A site that sets leucine-rich strands beside loops bearing polar and charged groups posed a double chemical problem: how to cover hydrocarbon without stranding polar atoms away from water. The target was acyloxyacyl hydrolase from Ectothiorhodospira, possibly a single domain of it, and the binder was an 89-residue helical miniprotein.

Target sequence: MHSTKYSHAVRHSALALGLFLAASGAMAQETRCHVGAGIIATGSNLGRLDFQQPVWVGSCDYAAEMNGNRRWETALGYMAHAYPATFLSQSLVFPATGHLNLLLGGALLDRTTGSMGSQINIHAGASLRLGKQLRLVFRHLSNAGIRSPNQGENMLLVDLRFR

Starting binder: MSFKERLRKAFEKAAELFGDESDENLSEAADALVDLYDYLRDKAGMSEEEAKEIVKIAFNVAGAVFVSLSGKPPTEKLEKLKEEVENLN

Structure prediction before any mutation:
């Protein structure tokens, strides 16, 4: 029974995400863009992650004029590890301090993998601005146990601002 | 001396080692790490131990980035500073 309900939910979520990204891009203001490289580890125990393999992420954050005060981030990344996949994320940016931003949103994978049984995932993260051009970024993907496997993917990146 | 004060002092020592051109970036990095610690303690409700561990990880990554950008191997003084930060109470 899951295939029919899952298919409708996936299509509606994909359409909603697609429409939201298109609308946000057309109305974006104060855009900042970064290219990042880093390391990725699979697992849920943050104290024992084995960061060995590369990940690359390009990202832009911007203000959507319709809500005035909210910043969003769109990111496109490639996880070049034992469970390779491309993800596209859309997240709210919460400015926790002058240097620290928190991220919470969703991500679409181009496939399911041995670590992530769902193409639709939660995206959570934090960025720490280290200067005008550099930031340290942590990103996490999880399907919240909706579909096995859900081992989790954890990324630690250094980003260089280009816009 | 508090953890935050020792952390700032570690970055001040690093700035002296790397000269004037890096001072502004190192000062901003120290501010960022202090902001992270304060957020974890005050808003996220983490214990001192948990917050210190996360900040130490961020410090080590920031140090590795700085060394990579310099094109030089880490100095003995920088390695000693990294040890001091790792052992902070």

Every structure and outcome here came from a model's prediction, and none from an experiment. Each variant was built on the incumbent, the best design up to that point, and compared with it. The first incumbent, the starting binder, had no reliably predicted position on the target.

## Variant 1: Y39F

The Y39F variant kept roughly the same predicted affinity. The substitution removed a hydroxyl from helix 2, but neither design docked convincingly, so the comparison revealed little about this position. Tyr39 stayed.

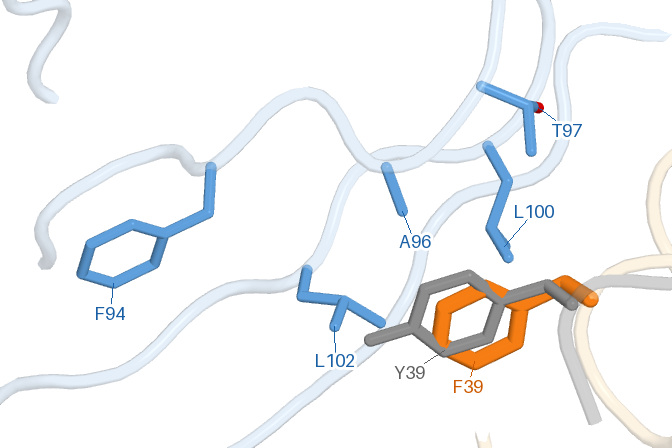
Y39F near target Ala96, Thr97 and Leu100, with the old side chain gray, the new one orange and target residues blue. These views use one predicted model apiece and draw its polar contacts as dashes; the text goes by what most predictions agree on, which may be fewer bonds.

## Variant 2: N25D+D35E+V65A

The model suggested that N25D+D35E+V65A left affinity far higher than before. A defined complex appeared. On helix 2, Glu35 packed against target Thr97 and His99, hydrogen-bonding to both and to the backbone of Gly98 and His99. Asp25 grazed the target's Leu130–Lys132 loop, while Ala65 on helix 3 rested against target Val158.

Glutamate reaches one methylene farther than aspartate, and alanine permits a closer approach than valine. Either could have helped, but no substitution could be credited alone. All three entered the new incumbent.

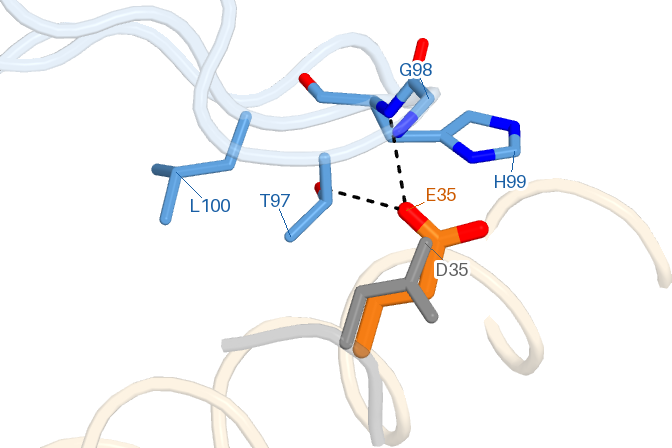
D35E beside target Thr97, Gly98, His99 and Leu100.

## Variant 3: A29I+A58L+F66P

For A29I+A58L+F66P, the computed verdict was strongly detrimental. Binder Ala29 had packed against target Leu130, Ala58 had brushed Leu136, and Phe66 had lain against Leu134. Afterwards, no reliable docking remained. The enlarged side chains may have crowded the interface, while proline both removed an aromatic ring and risked disrupting helix 3.

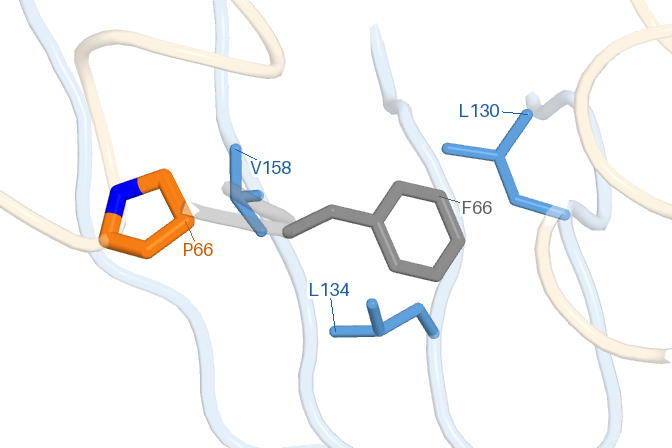
F66P overlaid on the incumbent's pose, with target Leu130, Leu134 and Val158.

## Variant 4: A29S+E35A+L69I

With A29S+E35A+L69I, predicted binding was greatly diminished, and the binder's placement became uncertain. Alanine could not supply Glu35's side-chain hydrogen bonds. Ser29 introduced a hydroxyl where alanine had met target Leu130, and Ile69 reshaped a side chain that had touched target Leu134. Their separate costs were unresolved.

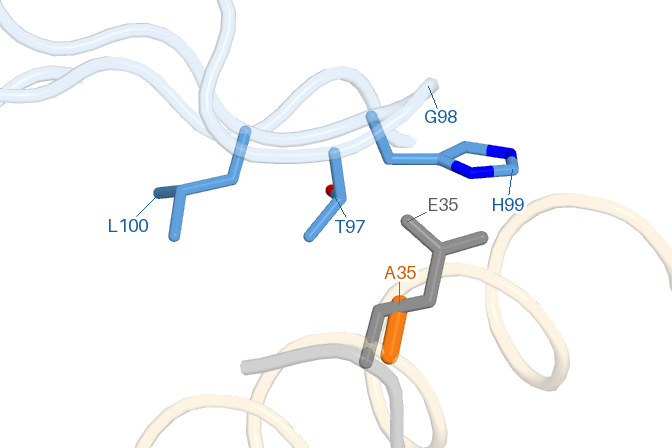
E35A with target Thr97, Gly98 and His99.

## Variant 5: E35Q

The E35Q variant lost much of its predicted affinity, although it still docked. Binder Gln35 retained the packing, the hydrogen bond to target Thr97 and those to the loop backbone, but lost the bond to the His99 side chain. A new backbone hydrogen bond between binder Ala29 and target Leu130 did not compensate.

Glutamine nearly matches glutamate in shape, but is neutral and replaces an accepting oxygen with a donating amide nitrogen. This single substitution therefore suggested that the loop favored the carboxylate itself.

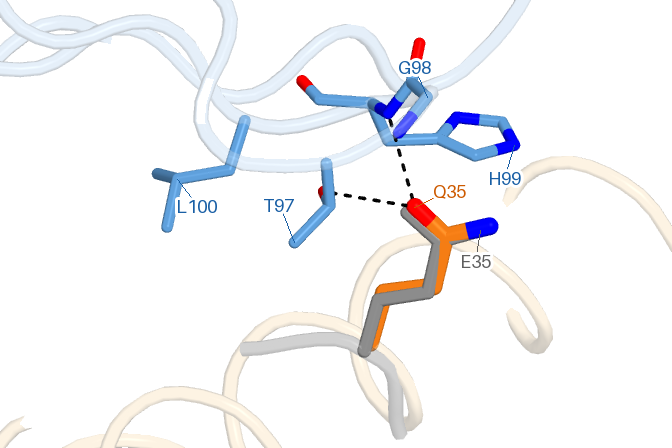
E35Q next to target Thr97, Gly98 and His99.

## Variant 6: A32S+E35M+L69E

The model put affinity far lower after A32S+E35M+L69E and found no dependable binding arrangement. Binder Ala32 had nestled against target His99 and Leu128, and Leu69 against Leu134. These nonpolar contacts were offered a hydroxyl and a charge, respectively, while methionine removed the carboxylate at position 35. Any of these mismatches could have contributed.

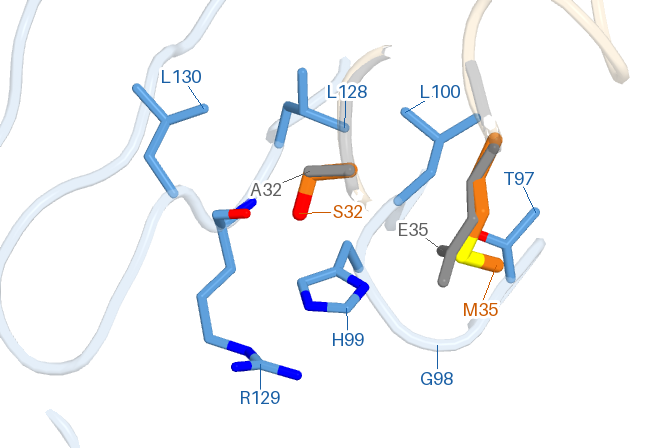
E35M and A32S overlaid on the incumbent's pose, with target Thr97, His99 and Leu128.

## Variant 7: L36D

L36D was judged severely detrimental to predicted binding. Leu36, on helix 2, had packed between target Leu100 and Leu128, whereas the aspartate variant could not be placed with confidence. A short, charged side chain probably sacrificed hydrophobic contact and was costly to strip of water. Neighboring binder positions 35 and 36 thus appeared to need opposite chemistry.

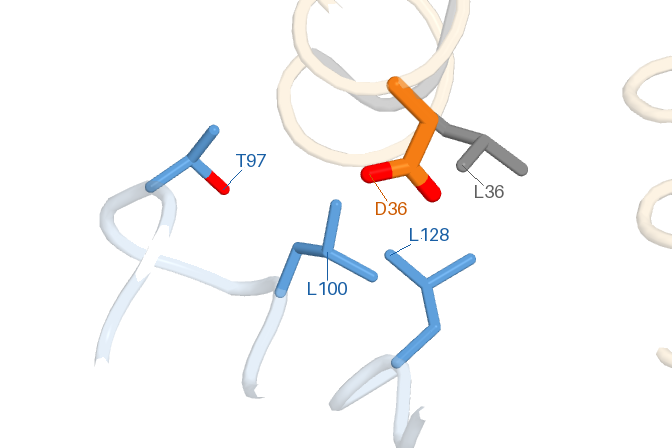
L36D overlaid on the incumbent's pose, with target Thr97, Leu100 and Leu128.

## Variant 8: E35L

Next came E35L, which sharply diminished modelled binding and left no clear docking. Leucine offered bulk but no side-chain hydrogen bonds to the target's Thr97–His99 loop. Read alongside E35Q, this suggested that nonpolar packing could not replace the polar network of binder Glu35.

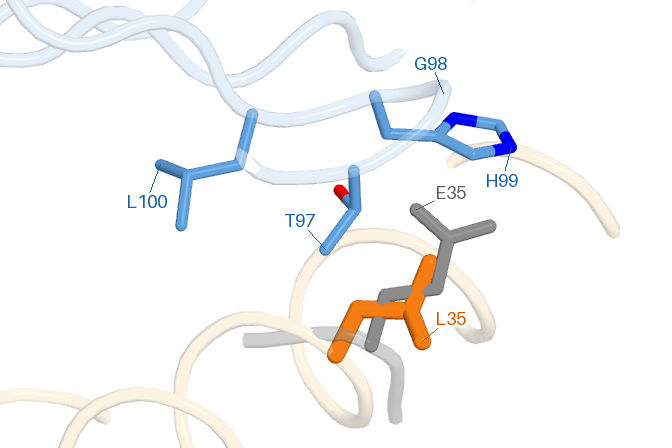
E35L facing target Thr97, Gly98 and His99.

## Variant 9: D25A+L36V+F66Y

The D25A+L36V+F66Y variant suffered a large predicted loss of affinity, with no settled complex. Binder Asp25 had only skimmed the target's Leu130–Lys132 loop. Valine at 36 stayed nonpolar but may have been too short to reach target Leu100 and Leu128, and Tyr66 added a hydroxyl to the ring that had met target Leu134. The responsible substitution could not be identified.

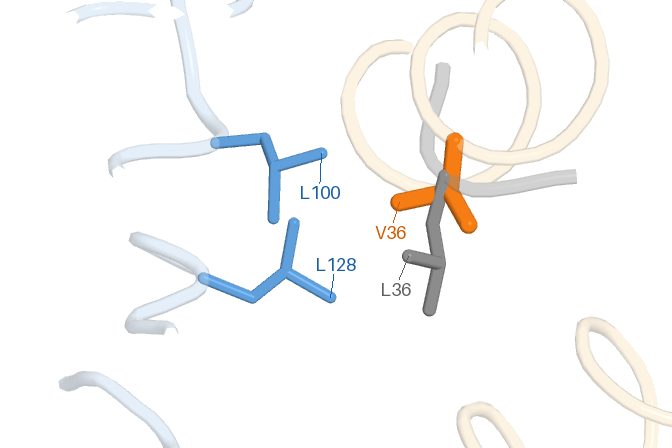
L36V with target Leu100 and Leu128.

## Variant 10: L36Q+Y39F+I57R

According to the model, L36Q+Y39F+I57R left affinity much lower, and the interface was no longer defined. In the incumbent, Tyr39 lay against target Ala96, Thr97 and Leu100, while Ile57 made slight contact with target Leu156. Replacing Leu36 with a polar amide plausibly hurt, consistent with L36D, but the missing hydroxyl and added arginine could also have mattered.

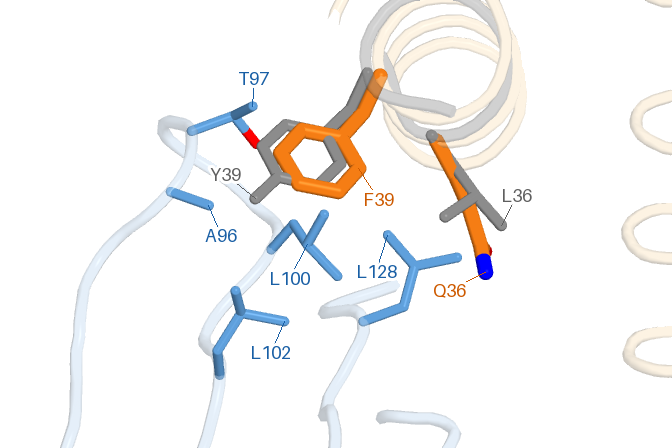
Y39F and L36Q near target Ala96, Thr97, Leu100 and Leu128.

## Variant 11: E28D+E35Q+L36Q

The prediction for E28D+E35Q+L36Q was heavily unfavorable, with no trustworthy placement. Binder Glu28 had formed a salt bridge with target Arg129, hydrogen-bonded to His99 and packed against His99 and Gly131. Aspartate kept the charge with less reach. Because E35Q had been damaging alone and Leu36 also changed, the cost of that shortening remained unknown.

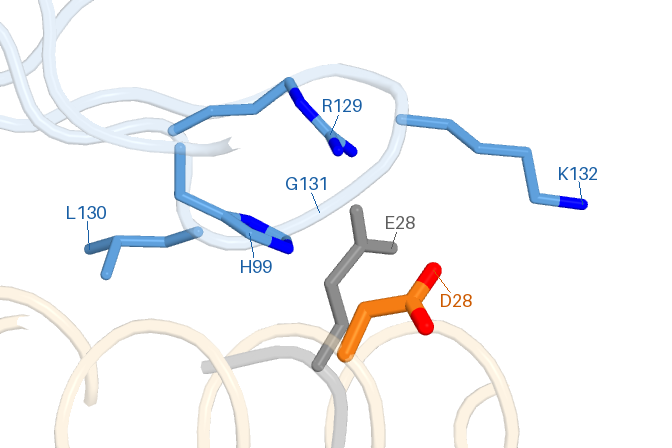
E28D among target His99, Arg129 and Gly131.

## Variant 12: A14L+V61I+N87S

With A14L+V61I+N87S, predicted binding was enhanced. On helix 3, Val61 had touched target Leu136, and the larger Ile61 reached Leu156 as well. Binder Asp25 also gained a hydrogen bond to the backbone of target Lys132. Positions 14 and 87, on helices 1 and 4, had no persistent target contact before or after.

Fuller hydrophobic packing was a reasonable explanation, although the distant substitutions might have acted through the fold. All three were carried forward.

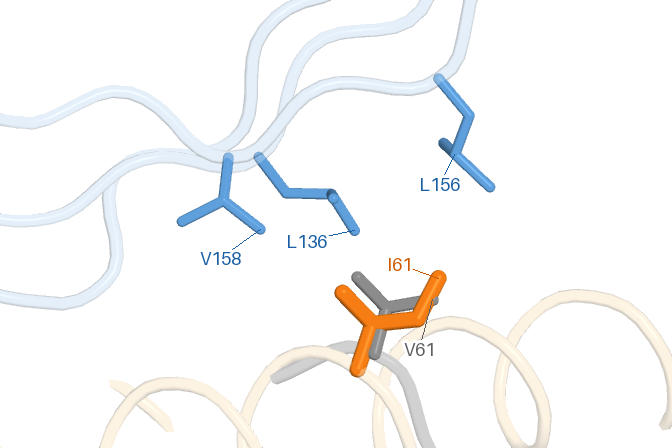
V61I against target Leu136, Leu156 and Val158.

## Variant 13: E24Q+A32L+L36S

The E24Q+A32L+L36S variant fell far below the incumbent in predicted affinity and lost its defined position. Glutamine removed the charge behind binder Glu24's salt bridge with target Lys132. Leu32 may have overfilled the space beside target His99 and Leu128, while Ser36 offered little to Leu100 and Leu128. These effects could not be separated.

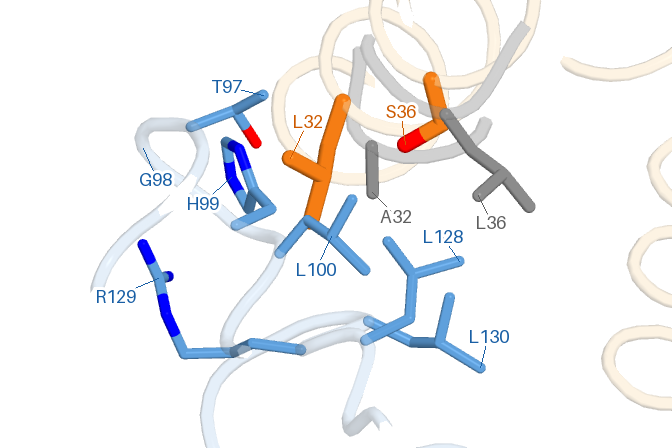
A32L and L36S overlaid on the incumbent's pose, with target His99, Leu100 and Leu128.

## Variant 14: A64D

The model indicated that A64D raised affinity. Neither alanine nor aspartate at this helix 3 position made lasting contact with the target. Elsewhere, binder Phe66 gained packing against target Leu130, and Leu69 lost contact with target Leu160. A small repositioning was possible, but the contacts did not explain the gain. This variant became the incumbent.

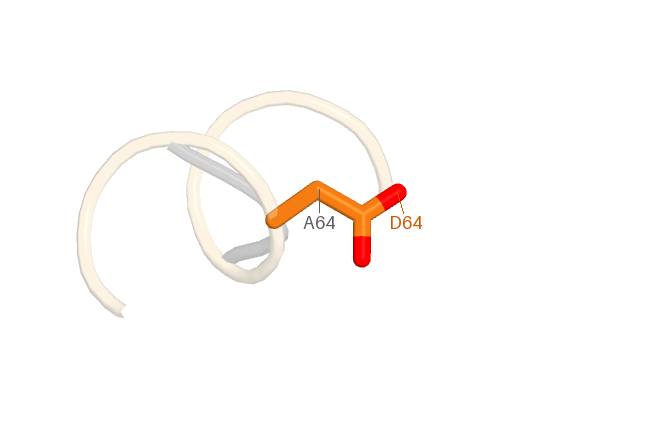
A64D, with no target residue close enough to be drawn.

## Variant 15: E28Q+E35Y+L69T

For E28Q+E35Y+L69T, the modelled effect was strongly detrimental, and docking became unreliable. Gln28 lacked the charge for a salt bridge with target Arg129, Tyr35 put a bulky ring in place of the loop-binding carboxylate, and Thr69 offered less hydrocarbon than the leucine that had met target Gln133 and Leu134. Each was a plausible contributor.

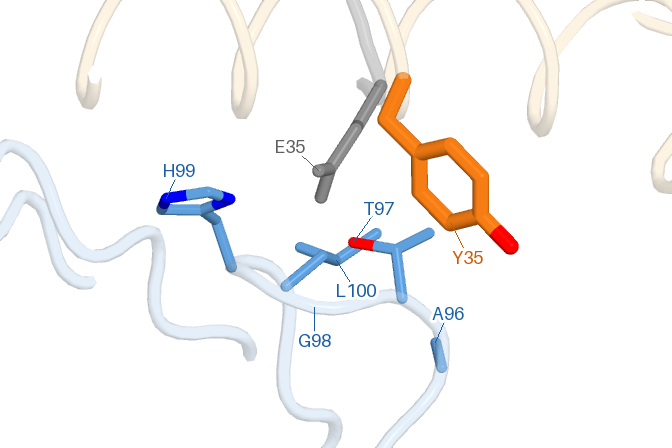
E35Y overlaid on the incumbent's pose, with target Thr97, Gly98 and His99.

## The resulting design

Variant 14 was the best overall, carrying A14L+N25D+D35E+V61I+A64D+V65A+N87S. It had a confidently modelled interface and far stronger predicted binding than the starting binder.

Final binder: MSFKERLRKAFEKLAELFGDESDEDLSEAADALVELYDYLRDKAGMSEEEAKEIVKIAFNIAGDAFVSLSGKPPTEKLEKLKEEVESLN

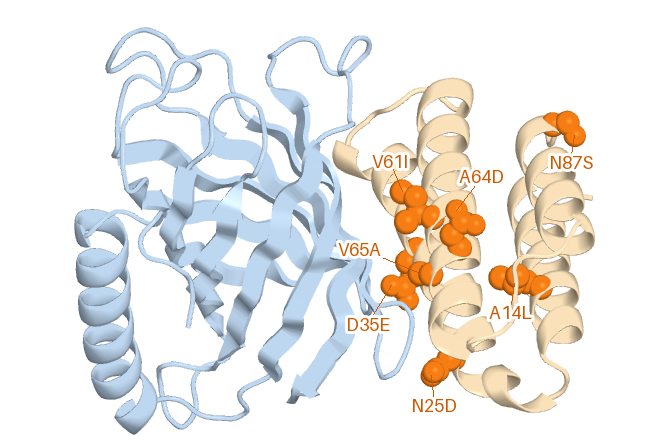
The final complex, with the target pale blue, the binder pale orange and side chains that differ from the start as orange spheres.

## What the predictions favored

On binder helix 2, single substitutions gave the clearest lessons. The predictions favored glutamate at 35 for the target's Thr97–His99 loop, and a nonpolar side chain, leucine, at 36 for target Leu100 and Leu128.

Other preferences rested on contacts and combined substitutions. Binder Glu24 and Glu28 paired with target Lys132 and Arg129, and Asp25 accepted a backbone hydrogen bond from Lys132. Small Ala29 and Ala32 fitted against target Leu130 and Leu128, while the Tyr39 ring covered target Ala96, Thr97 and Leu100. Helix 3 supplied nonpolar packing: Ile61 on target Leu136, Ala65 on Val158, Phe66 on Leu130 and Leu134, and Leu69 on Gln133 and Leu134. Aspartate at 64 was favored without a direct contact.

The predictions argued most firmly against removing the carboxylate at 35 or introducing one at 36. More tentatively, they disfavored neutralizing the salt bridges, enlarging the contact alanines, making the hydrophobic face polar and placing proline in helix 3.